Interviewer: The target is a WG repeat-containing protein from the Terrabacteria group: MVTMLFTFNEKGLIDTVYTDSRGRIVDDKIVPTPWQGRFWNYAEHSGMLVPLDGEVAWLLPDSIKPYWRGHITKIDYEFAQ

The starting binder is an antibody Fv, numbered sequentially along each chain: VH: QVQLQQSGAELVKPGASVKLSCKASGYGALYKLIHWVKQRPGQGLEWIGEILIKYGSKNYNQIFEGKATLTVDKSSTTAYLQLSSLTSEDSAVYYCARAAGPYTGLSYWGQGTSVTVSS VL: DIVMTQSPSSLTVTAGEKVTMTCKSSQSLLDSSSGLNFLTWYQQIPGQPPKLLIYWASTRHSGVPDRFTGSGSGTDFTLTISSVQAEDLAVYYCQNNLYNVYTFGVGTKLELK

Predicted starting complex, target first:
């Protein structure tokens, strides 16, 4: 079972997601490791607020180790009719 | 409401250690990074490091490794700064601080704790 | 490590004047992913904790008056106060927010004549 916890910024938008135990590959073994995702730079697109920037990191005992960061340059929506 | 309540002033002797506290309150405080900042009298700000209360994960400014130790008590949502082998160079105000969101700067500051190292 | 250089070290001005102060980083603060410059400005009134003014080089923090403007990119950044008021007497610090050692500049002190 994987539990994800979400936290919110002052505007009520998600700014962080955490899980206590995400599979991290260390020397060909899967080691459960605390993990965070962070989101910022919200912009309005078609009436929806979307975080344009995100980052994911391992939460190690003696470091916080980001390993991916992304930015959204274009968003297109398709709605069911 | 976000509040950072720091412990009271310390008068300590050279060679001793001191442990400063920063109690965080408000929504999600357990899951936010607490930063520590040093300011010597009449001087600028020095970033010491950061710690995440829930998990204890931390980063240090290299110049403070060996001098500063960051710890937490997650049950009381409190971050600690321990300073070892005190000298007169450690006499300063120490702030804890927190960002409102990722990479948005430090928007919440404690009132500061004065440490005076005197023989 | 990243060195943050602020100039001038102090300014003495008359109320209502426009002031400009600079911050230089020894390395670019442009985050290649976001295209944002992770440079932060703080105001510190004597005897108080610092207050956040501007983040991402040019975004004013909530409640910061319009007379404060941040600009610049890469390694060169500027804080401008369009019409200085008495409550603006403070030391202003820039800070690197891009790298894991979040270095401050030494500050620029603003005084009134």
């Amino acid at each position: 079972m994987v539990t994800m916890l979400f936290t919110f910024n002052e505007k009520g938008l998600i700014d962080t997601v955490y899980t206590d135990s995400r599979g991290r590959i260390v020397d060909d073994k899967i080691v459960p490791t605390p993990w965070q995702g962070r989101f910022w730079n919200y912009a309005e697109h078609s009436g929806m607020l979307v975080p344009l920037d995100g980052e994911v990191a391992w939460l190690l005992p003696d470091s916080i180790k980001p390993y991916w960061r992304g930015h959204i340059t274009k968003i297109d929506y398709e709605f069911a009719q | 409401q976000v509040q950072l309540q720091q412990s009271g002033a310390e008068l300590v002797k050279p060679g001793a250690s001191v442990k400063l506290s920063c109690k965080a309150s408000g929504y999600g405080a357990l899951y936010k990074l607490i930063h520590w900042v040093k300011q010597r009298p009449g001087q600028g700000l020095e970033w010491i490091g950061e710690i995440l209360i829930k998990y204890g994960s931390k980063n240090y400014n290299q110049i403070f490794e060996g001098k500063a130790t960051l710890t937490v008590d997650k049950s009381s949502t409190t971050a600690y700064l321990q300073l070892s082998s005190l000298t007169s160079e450690d006499s300063a105000v120490y702030y804890c601080a927190r960002a409102a969101g990722p990479y948005t700067g430090l928007s919440y500051w404690g009132q500061g704790t004065s440490v005076t190292v005197s023989s | 490590d990243i060195v943050m250089t602020q100039s001038p070290s102090s300014l003495t001005v008359t109320a209502g004047e426009k002031v400009t102060m600079t911050c230089k980083s020894s390395q670019s603060l442009l985050d290649s992913s976001s295209g944002l410059n992770f440079l932060t400005w703080y105001q510190q009134i004597p005897g108080q904790p610092p207050k956040l003014l501007i983040y991402w080089a040019s975004t004013r923090h909530s409640g910061v008056p319009d007379r404060f403007t941040g600009s610049g990119s890469g390694t060169d950044f500027t804080l401008t106060i369009s019409s200085v008021q008495a409550e603006d007497l403070a030391v202003y610090y820039c800070q690197n927010n891009l790298y894991n050692v979040y270095t401050f500049g030494v500050g620029t002190k603003l005084e009134l004549k």

Where do they meet?

Designer: Every structure and outcome here is a computer prediction, with nothing measured. Heavy CDR1 and CDR2 cover target Tyr18, Leu59 and Ile64, while heavy CDR3 reaches target Glu10, Asp15, Arg38 and Trp40. The light chain lies against target Trp40, Asn41, Asp53 and Arg69.

Interviewer: Is the heavy Ala100Gly variant predicted to bind more tightly than the start?

Designer: Yes, it is, and the swap is kept. In CDR3, alanine rests against target Glu10, whereas glycine makes a backbone-to-backbone hydrogen bond with it. Heavy Ser107 and light His61 also gain bonds to that glutamate. Losing the methyl may let the loop settle closer.

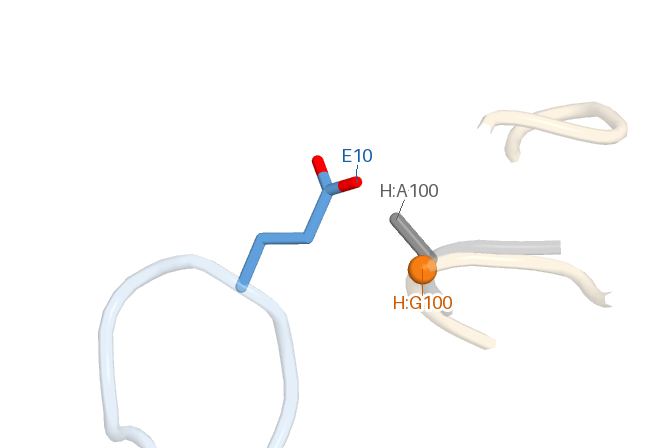
Heavy Ala100Gly beside target Glu10, with the old side chain gray, the new orange and target residues blue. Only one of the repeated predictions is pictured each time, with dashes for its possible hydrogen bonds; some don't hold up in repeat predictions, and the text doesn't count them.

Interviewer: Does light Ser34Gly reduce predicted affinity?

Designer: No, computed affinity rises, so this swap stays too. The CDR1 serine packs against target Asp53, while glycine only grazes Asp53 and His71. These contacts don't explain the gain.

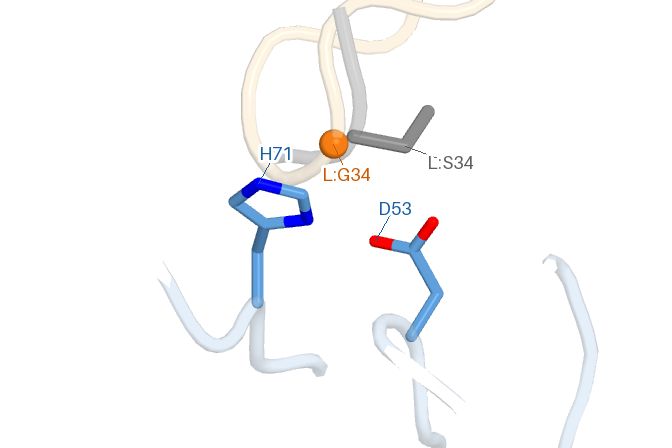
Light Ser34Gly with target Asp53 and His71.

Interviewer: Is heavy Ser107Ala a downgrade from the best design so far?

Designer: No, it is predicted to be a lateral move, and serine stays. Alanine gives up a CDR3 hydrogen bond to target Glu10, which appears dispensable.

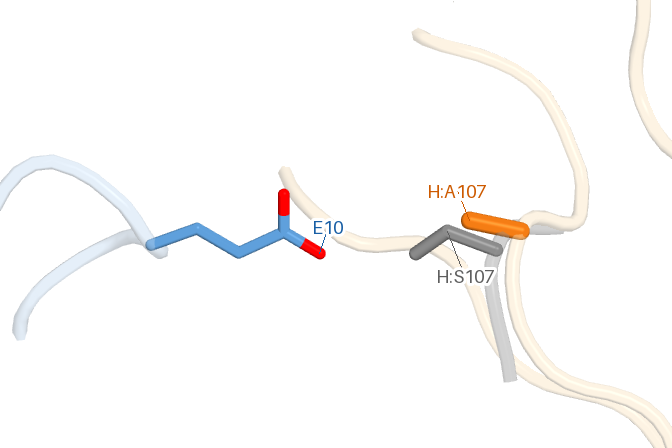
Heavy Ser107Ala with target Glu10.

Interviewer: Could heavy Tyr31Met cost some modelled grip?

Designer: No, the predicted grip holds, and tyrosine stays. Both residues lie against target Leu5, Thr7 and Tyr18 and bond to Tyr18 through the backbone, so the ring seems optional.

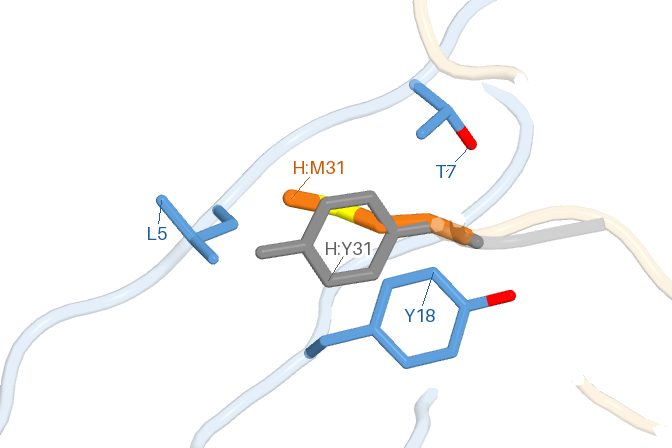
Heavy Tyr31Met with target Leu5, Thr7 and Tyr18.

Interviewer: Is heavy Gly101Arg + light Phe38Leu expected to bind more tightly?

Designer: No, predicted binding is far weaker. Where the CDR3 glycine hardly meets the target, arginine forms a salt bridge with target Glu10 but sits near the positive Lys11. Leucine loses phenylalanine's packing against target Trp40. Repulsion, crowding or lost packing could each be responsible.

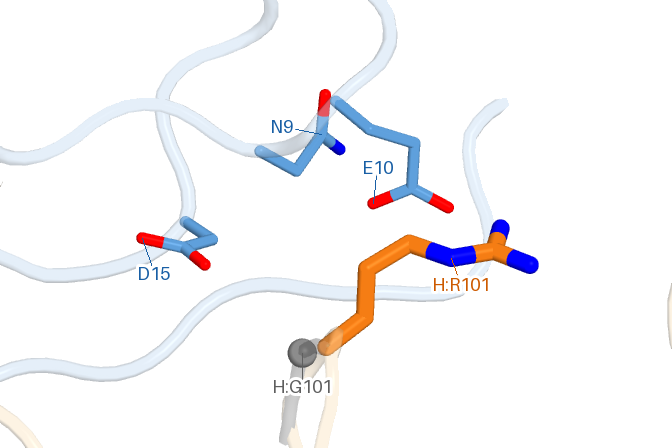
Heavy Gly101Arg with target Asn9, Glu10 and Asp15.

Interviewer: Does heavy Lys58Tyr + heavy Pro102Ser lower computed affinity?

Designer: No, predicted affinity increases, and both are carried forward. Lysine only skims the target, whereas tyrosine packs against target Asp62 and pairs backbones with Ile64. Serine keeps proline's contact with target Arg38 and Trp40 and adds hydrogen bonds to Asp15, whose carboxylate suits the hydroxyl and backbone NH that proline lacks. Neither swap can be credited alone.

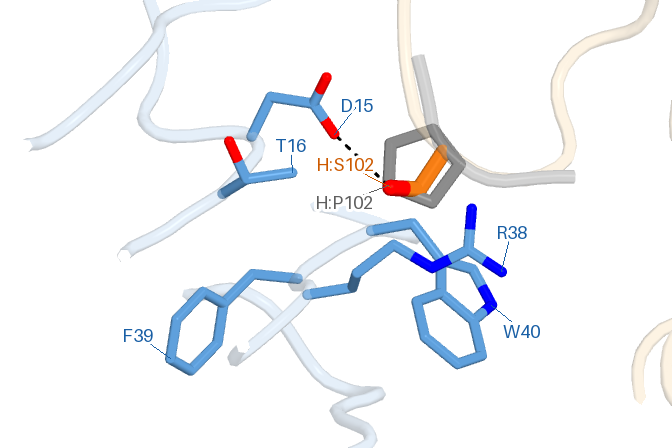
Heavy Pro102Ser with target Asp15, Arg38 and Trp40.

Interviewer: Should the reversal, light Gly34Ser, count as a downgrade?

Designer: Yes, a predicted downgrade. Serine trades glycine's backbone bond to target His71 for packing against Asp53, and heavy Tyr58 loses its bond to target Ile64. Glycine again beats serine, perhaps through the loop shape it allows.

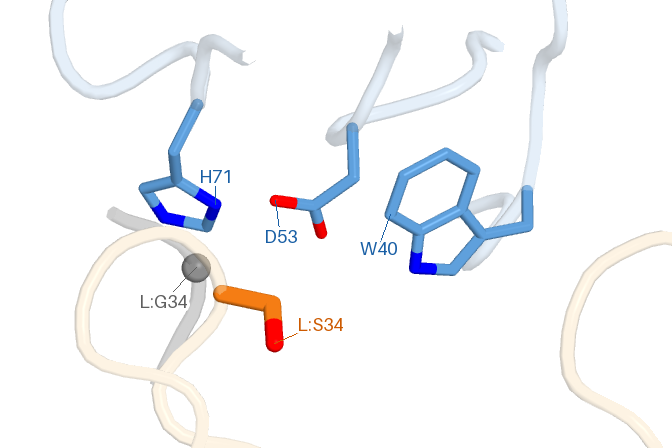
Light Gly34Ser with target Trp40, Asp53 and His71.

Interviewer: Could light Ser33Thr + light Tyr99Gln loosen the predicted grip?

Designer: No, the modelled grip stays as before, and neither is adopted. Threonine settles against target Arg69, Gly70 and His71, which serine only brushes, while glutamine in CDR3 loses tyrosine's contact with Arg69. The effects may cancel, or both may be small.

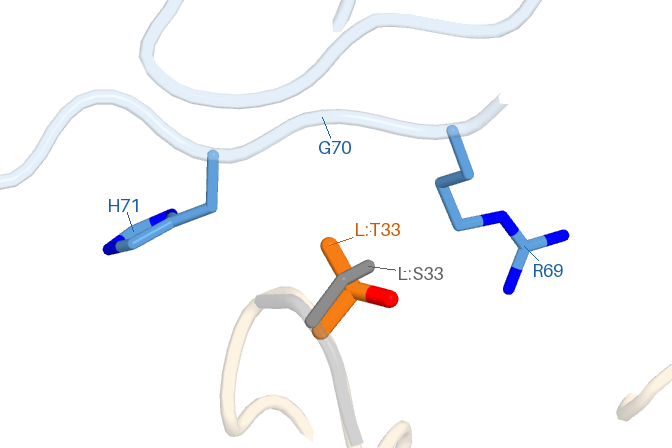
Light Ser33Thr with target Arg69, Gly70 and His71.

Interviewer: Does heavy Ser57Tyr tighten predicted binding?

Designer: No, modelled binding is weaker. Serine bonds to the backbone of target Leu60 and touches Leu59 and Ile64. Tyrosine bonds to the Leu59 backbone instead and lies along Leu59 to Pro61, while heavy Tyr58 loses its bond to target Ile64. The ring may be too bulky here.

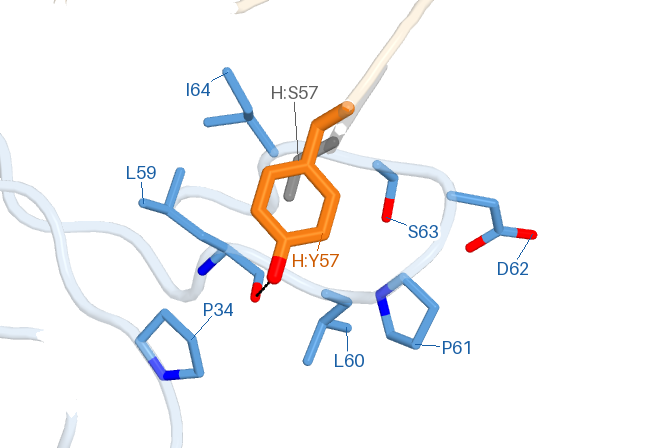
Heavy Ser57Tyr with target Pro34 and Leu59 through Ile64.

Interviewer: Does heavy Tyr108Phe + light Ser33Thr reduce expected affinity?

Designer: No, computed affinity seems steady, and the pair is left out. Phenylalanine still rests against target Glu10 but has no hydroxyl to bond with it. Threonine again adds packing from target Arg69 to His71, without a net benefit.

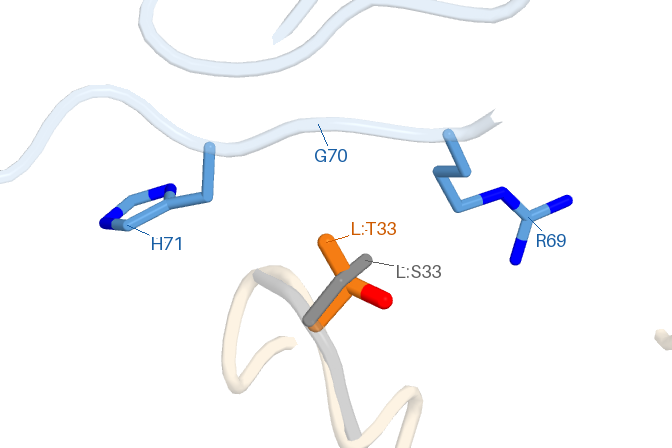
Light Ser33Thr beside target Arg69, Gly70 and His71.

Interviewer: Would heavy Leu52Val + light Gly34Ala be a step down?

Designer: Yes, it is predicted to be one. The shorter valine loses leucine's contact with target Tyr18 and Leu59, and alanine replaces the backbone bond to target His71 with packing. Lost hydrophobic contact is a plausible cause, but either swap could contribute.

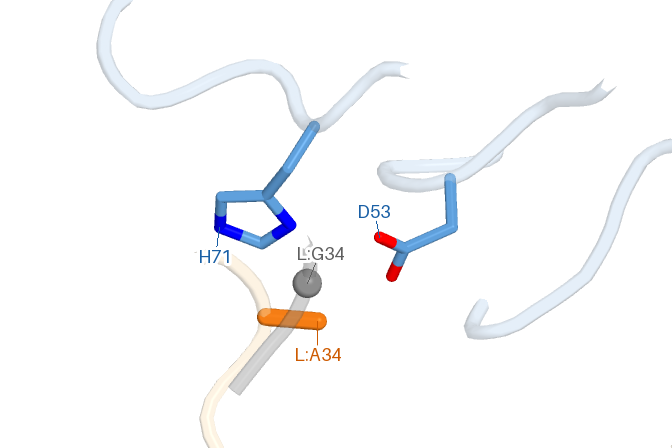
Light Gly34Ala with target Asp53 and His71.

Interviewer: Might light Leu36Met cost any computed grip?

Designer: No, the predicted grip is about the same, so leucine stays. Both side chains rest against target Asn41, and their similar size probably makes them interchangeable.

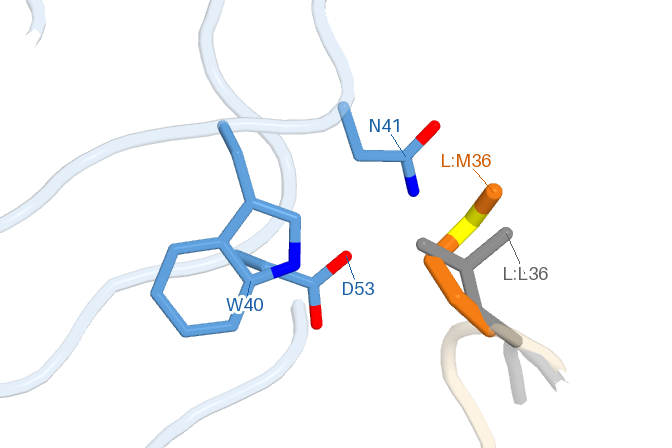
Light Leu36Met with target Trp40, Asn41 and Asp53.

Interviewer: Is heavy Ser102Arg + light Tyr99Glu predicted to bind more tightly?

Designer: No, computed binding is much weaker. Arginine gains a salt bridge to target Glu55, but gives up serine's bonds to Asp15 and brings positive charge beside Arg38. Glutamate loses tyrosine's packing against target Arg69. Since that packing also vanishes in the neutral variant containing light Tyr99Gln, heavy Arg102 is the likelier cause, though it isn't isolated.

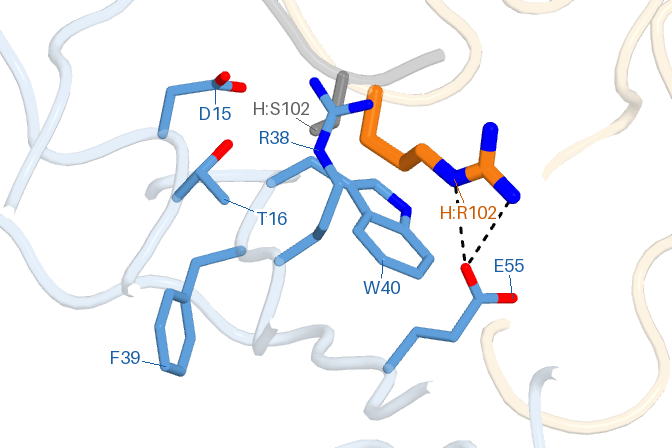
Heavy Ser102Arg with target Asp15, Arg38, Trp40 and Glu55.

Interviewer: Does heavy Lys32Ser reduce modelled affinity?

Designer: No, predicted affinity seems steady, and lysine stays. Serine loses the salt bridge to target Asp15 and the bond to the Phe8 backbone. A new salt bridge from heavy Lys54 to target Asp20 may compensate.

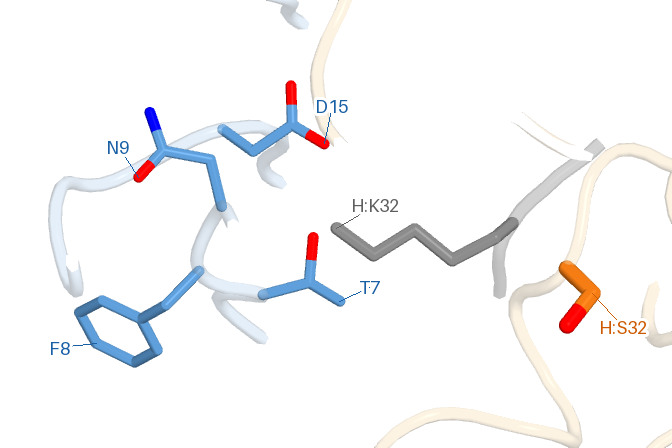
Heavy Lys32Ser with target Thr7, Phe8, Asn9 and Asp15.

Interviewer: Is heavy Tyr27His + heavy Ser57Arg a downgrade?

Designer: Yes, a computed downgrade. Histidine in CDR1 loses tyrosine's hold on target Thr7 and Phe8. Arginine keeps serine's contacts and adds more from target Leu59 to Pro61. The cost could come from the missing tyrosine or, again, from bulk at heavy 57.

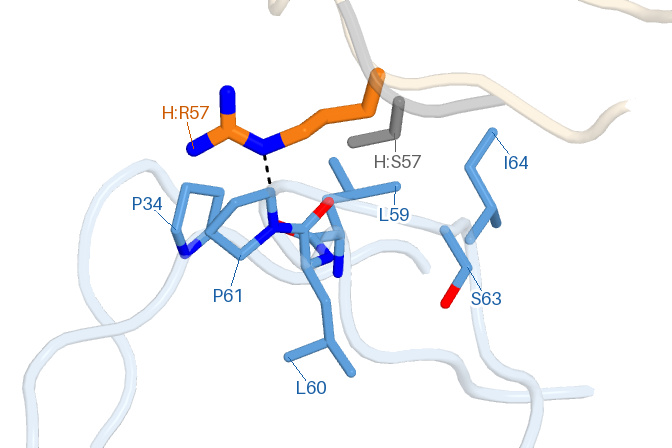
Heavy Ser57Arg with target Leu59, Leu60, Pro61 and Ile64.

Interviewer: Could light Ser33Leu weaken the expected grip?

Designer: No, the modelled grip holds, and serine stays. Like serine, leucine only grazes target Arg69 and His71, so its extra hydrophobic surface apparently goes unused.

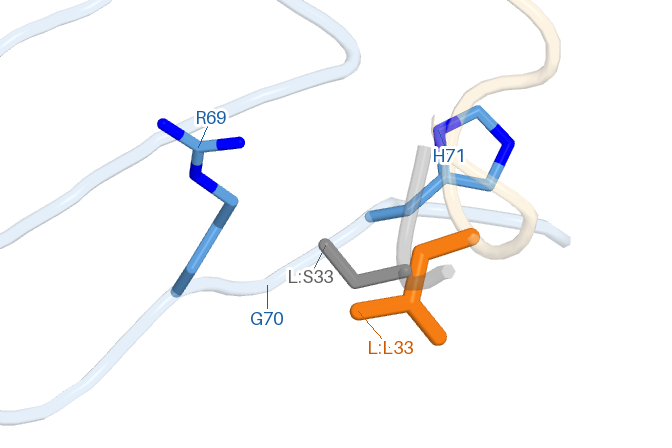
Light Ser33Leu with target Arg69, Gly70 and His71.

Interviewer: Does heavy Lys32Leu + light Gly34Asn give tighter computed binding?

Designer: No, predicted binding is essentially unchanged, and neither is kept. Leucine loses lysine's links to target Phe8 and Asp15, while heavy Lys54 again pairs with target Asp20. Asparagine exchanges the backbone bond to target His71 for a bond to Asp53 and packs against both, suggesting that light 34 can accommodate some side chains.

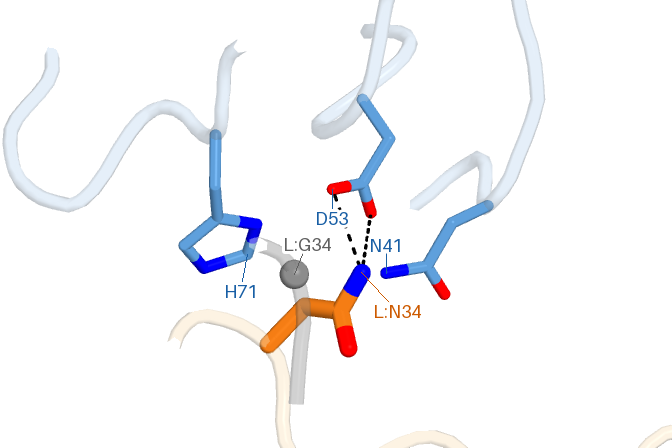
Light Gly34Asn with target Asn41, Asp53 and His71.

Interviewer: Does heavy Tyr55Ile lower predicted affinity?

Designer: No, modelled affinity seems level, and tyrosine stays. Isoleucine loses the contact with target Tyr18 and the bond to Asp20 but still covers Pro34 and Leu59. That hydrophobic packing may be enough.

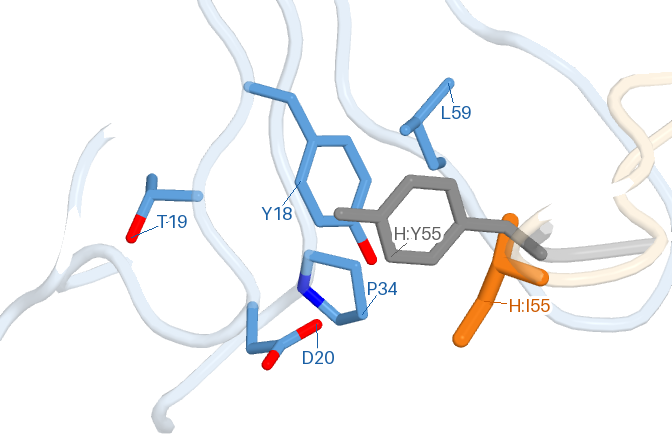
Heavy Tyr55Ile with target Tyr18, Asp20, Pro34 and Leu59.

Interviewer: Which design comes out best overall?

Designer: The one carrying heavy Lys58Tyr + heavy Ala100Gly + heavy Pro102Ser + light Ser34Gly. It is predicted to bind far better than the start, with a confidently modelled interface: VH: QVQLQQSGAELVKPGASVKLSCKASGYGALYKLIHWVKQRPGQGLEWIGEILIKYGSYNYNQIFEGKATLTVDKSSTTAYLQLSSLTSEDSAVYYCARAGGSYTGLSYWGQGTSVTVSS VL: DIVMTQSPSSLTVTAGEKVTMTCKSSQSLLDSSGGLNFLTWYQQIPGQPPKLLIYWASTRHSGVPDRFTGSGSGTDFTLTISSVQAEDLAVYYCQNNLYNVYTFGVGTKLELK

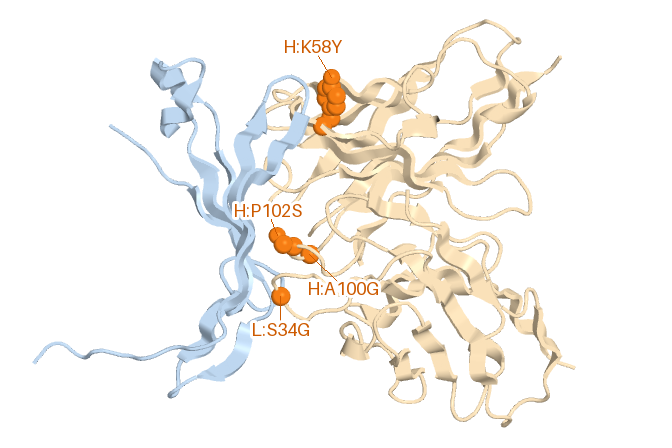
The final complex, with the target pale blue, the binder pale orange and side chains that differ from the start as orange spheres.

Interviewer: What does this target want from a binder?

Designer: The predictions favor small residues where loops bond to the target: glycine at heavy 100 by target Glu10, serine at heavy 57 by target Leu60, and glycine over serine at light 34 by target His71. As a pair, they also favor heavy Ser102 bonding to target Asp15 and heavy Tyr58 pairing backbones with target Ile64.

Larger residues supply the modelled packing. Heavy Tyr27 meets target Thr7 and Phe8, heavy Leu52 meets target Tyr18 and Leu59, and light Phe38 meets target Trp40. Each is replaced only alongside another swap, but all those variants fare worse. Heavy Tyr103 and light Trp56 also flank target Trp40 and are never varied. Heavy 31, heavy 55 and light 36 each accept another hydrophobic residue, while heavy 32 and light 33 are tolerant.

The predictions argue against bulk at heavy 57 and, less certainly, against arginine at heavy 101 or 102, where a new salt bridge comes with a nearby positive charge on the target.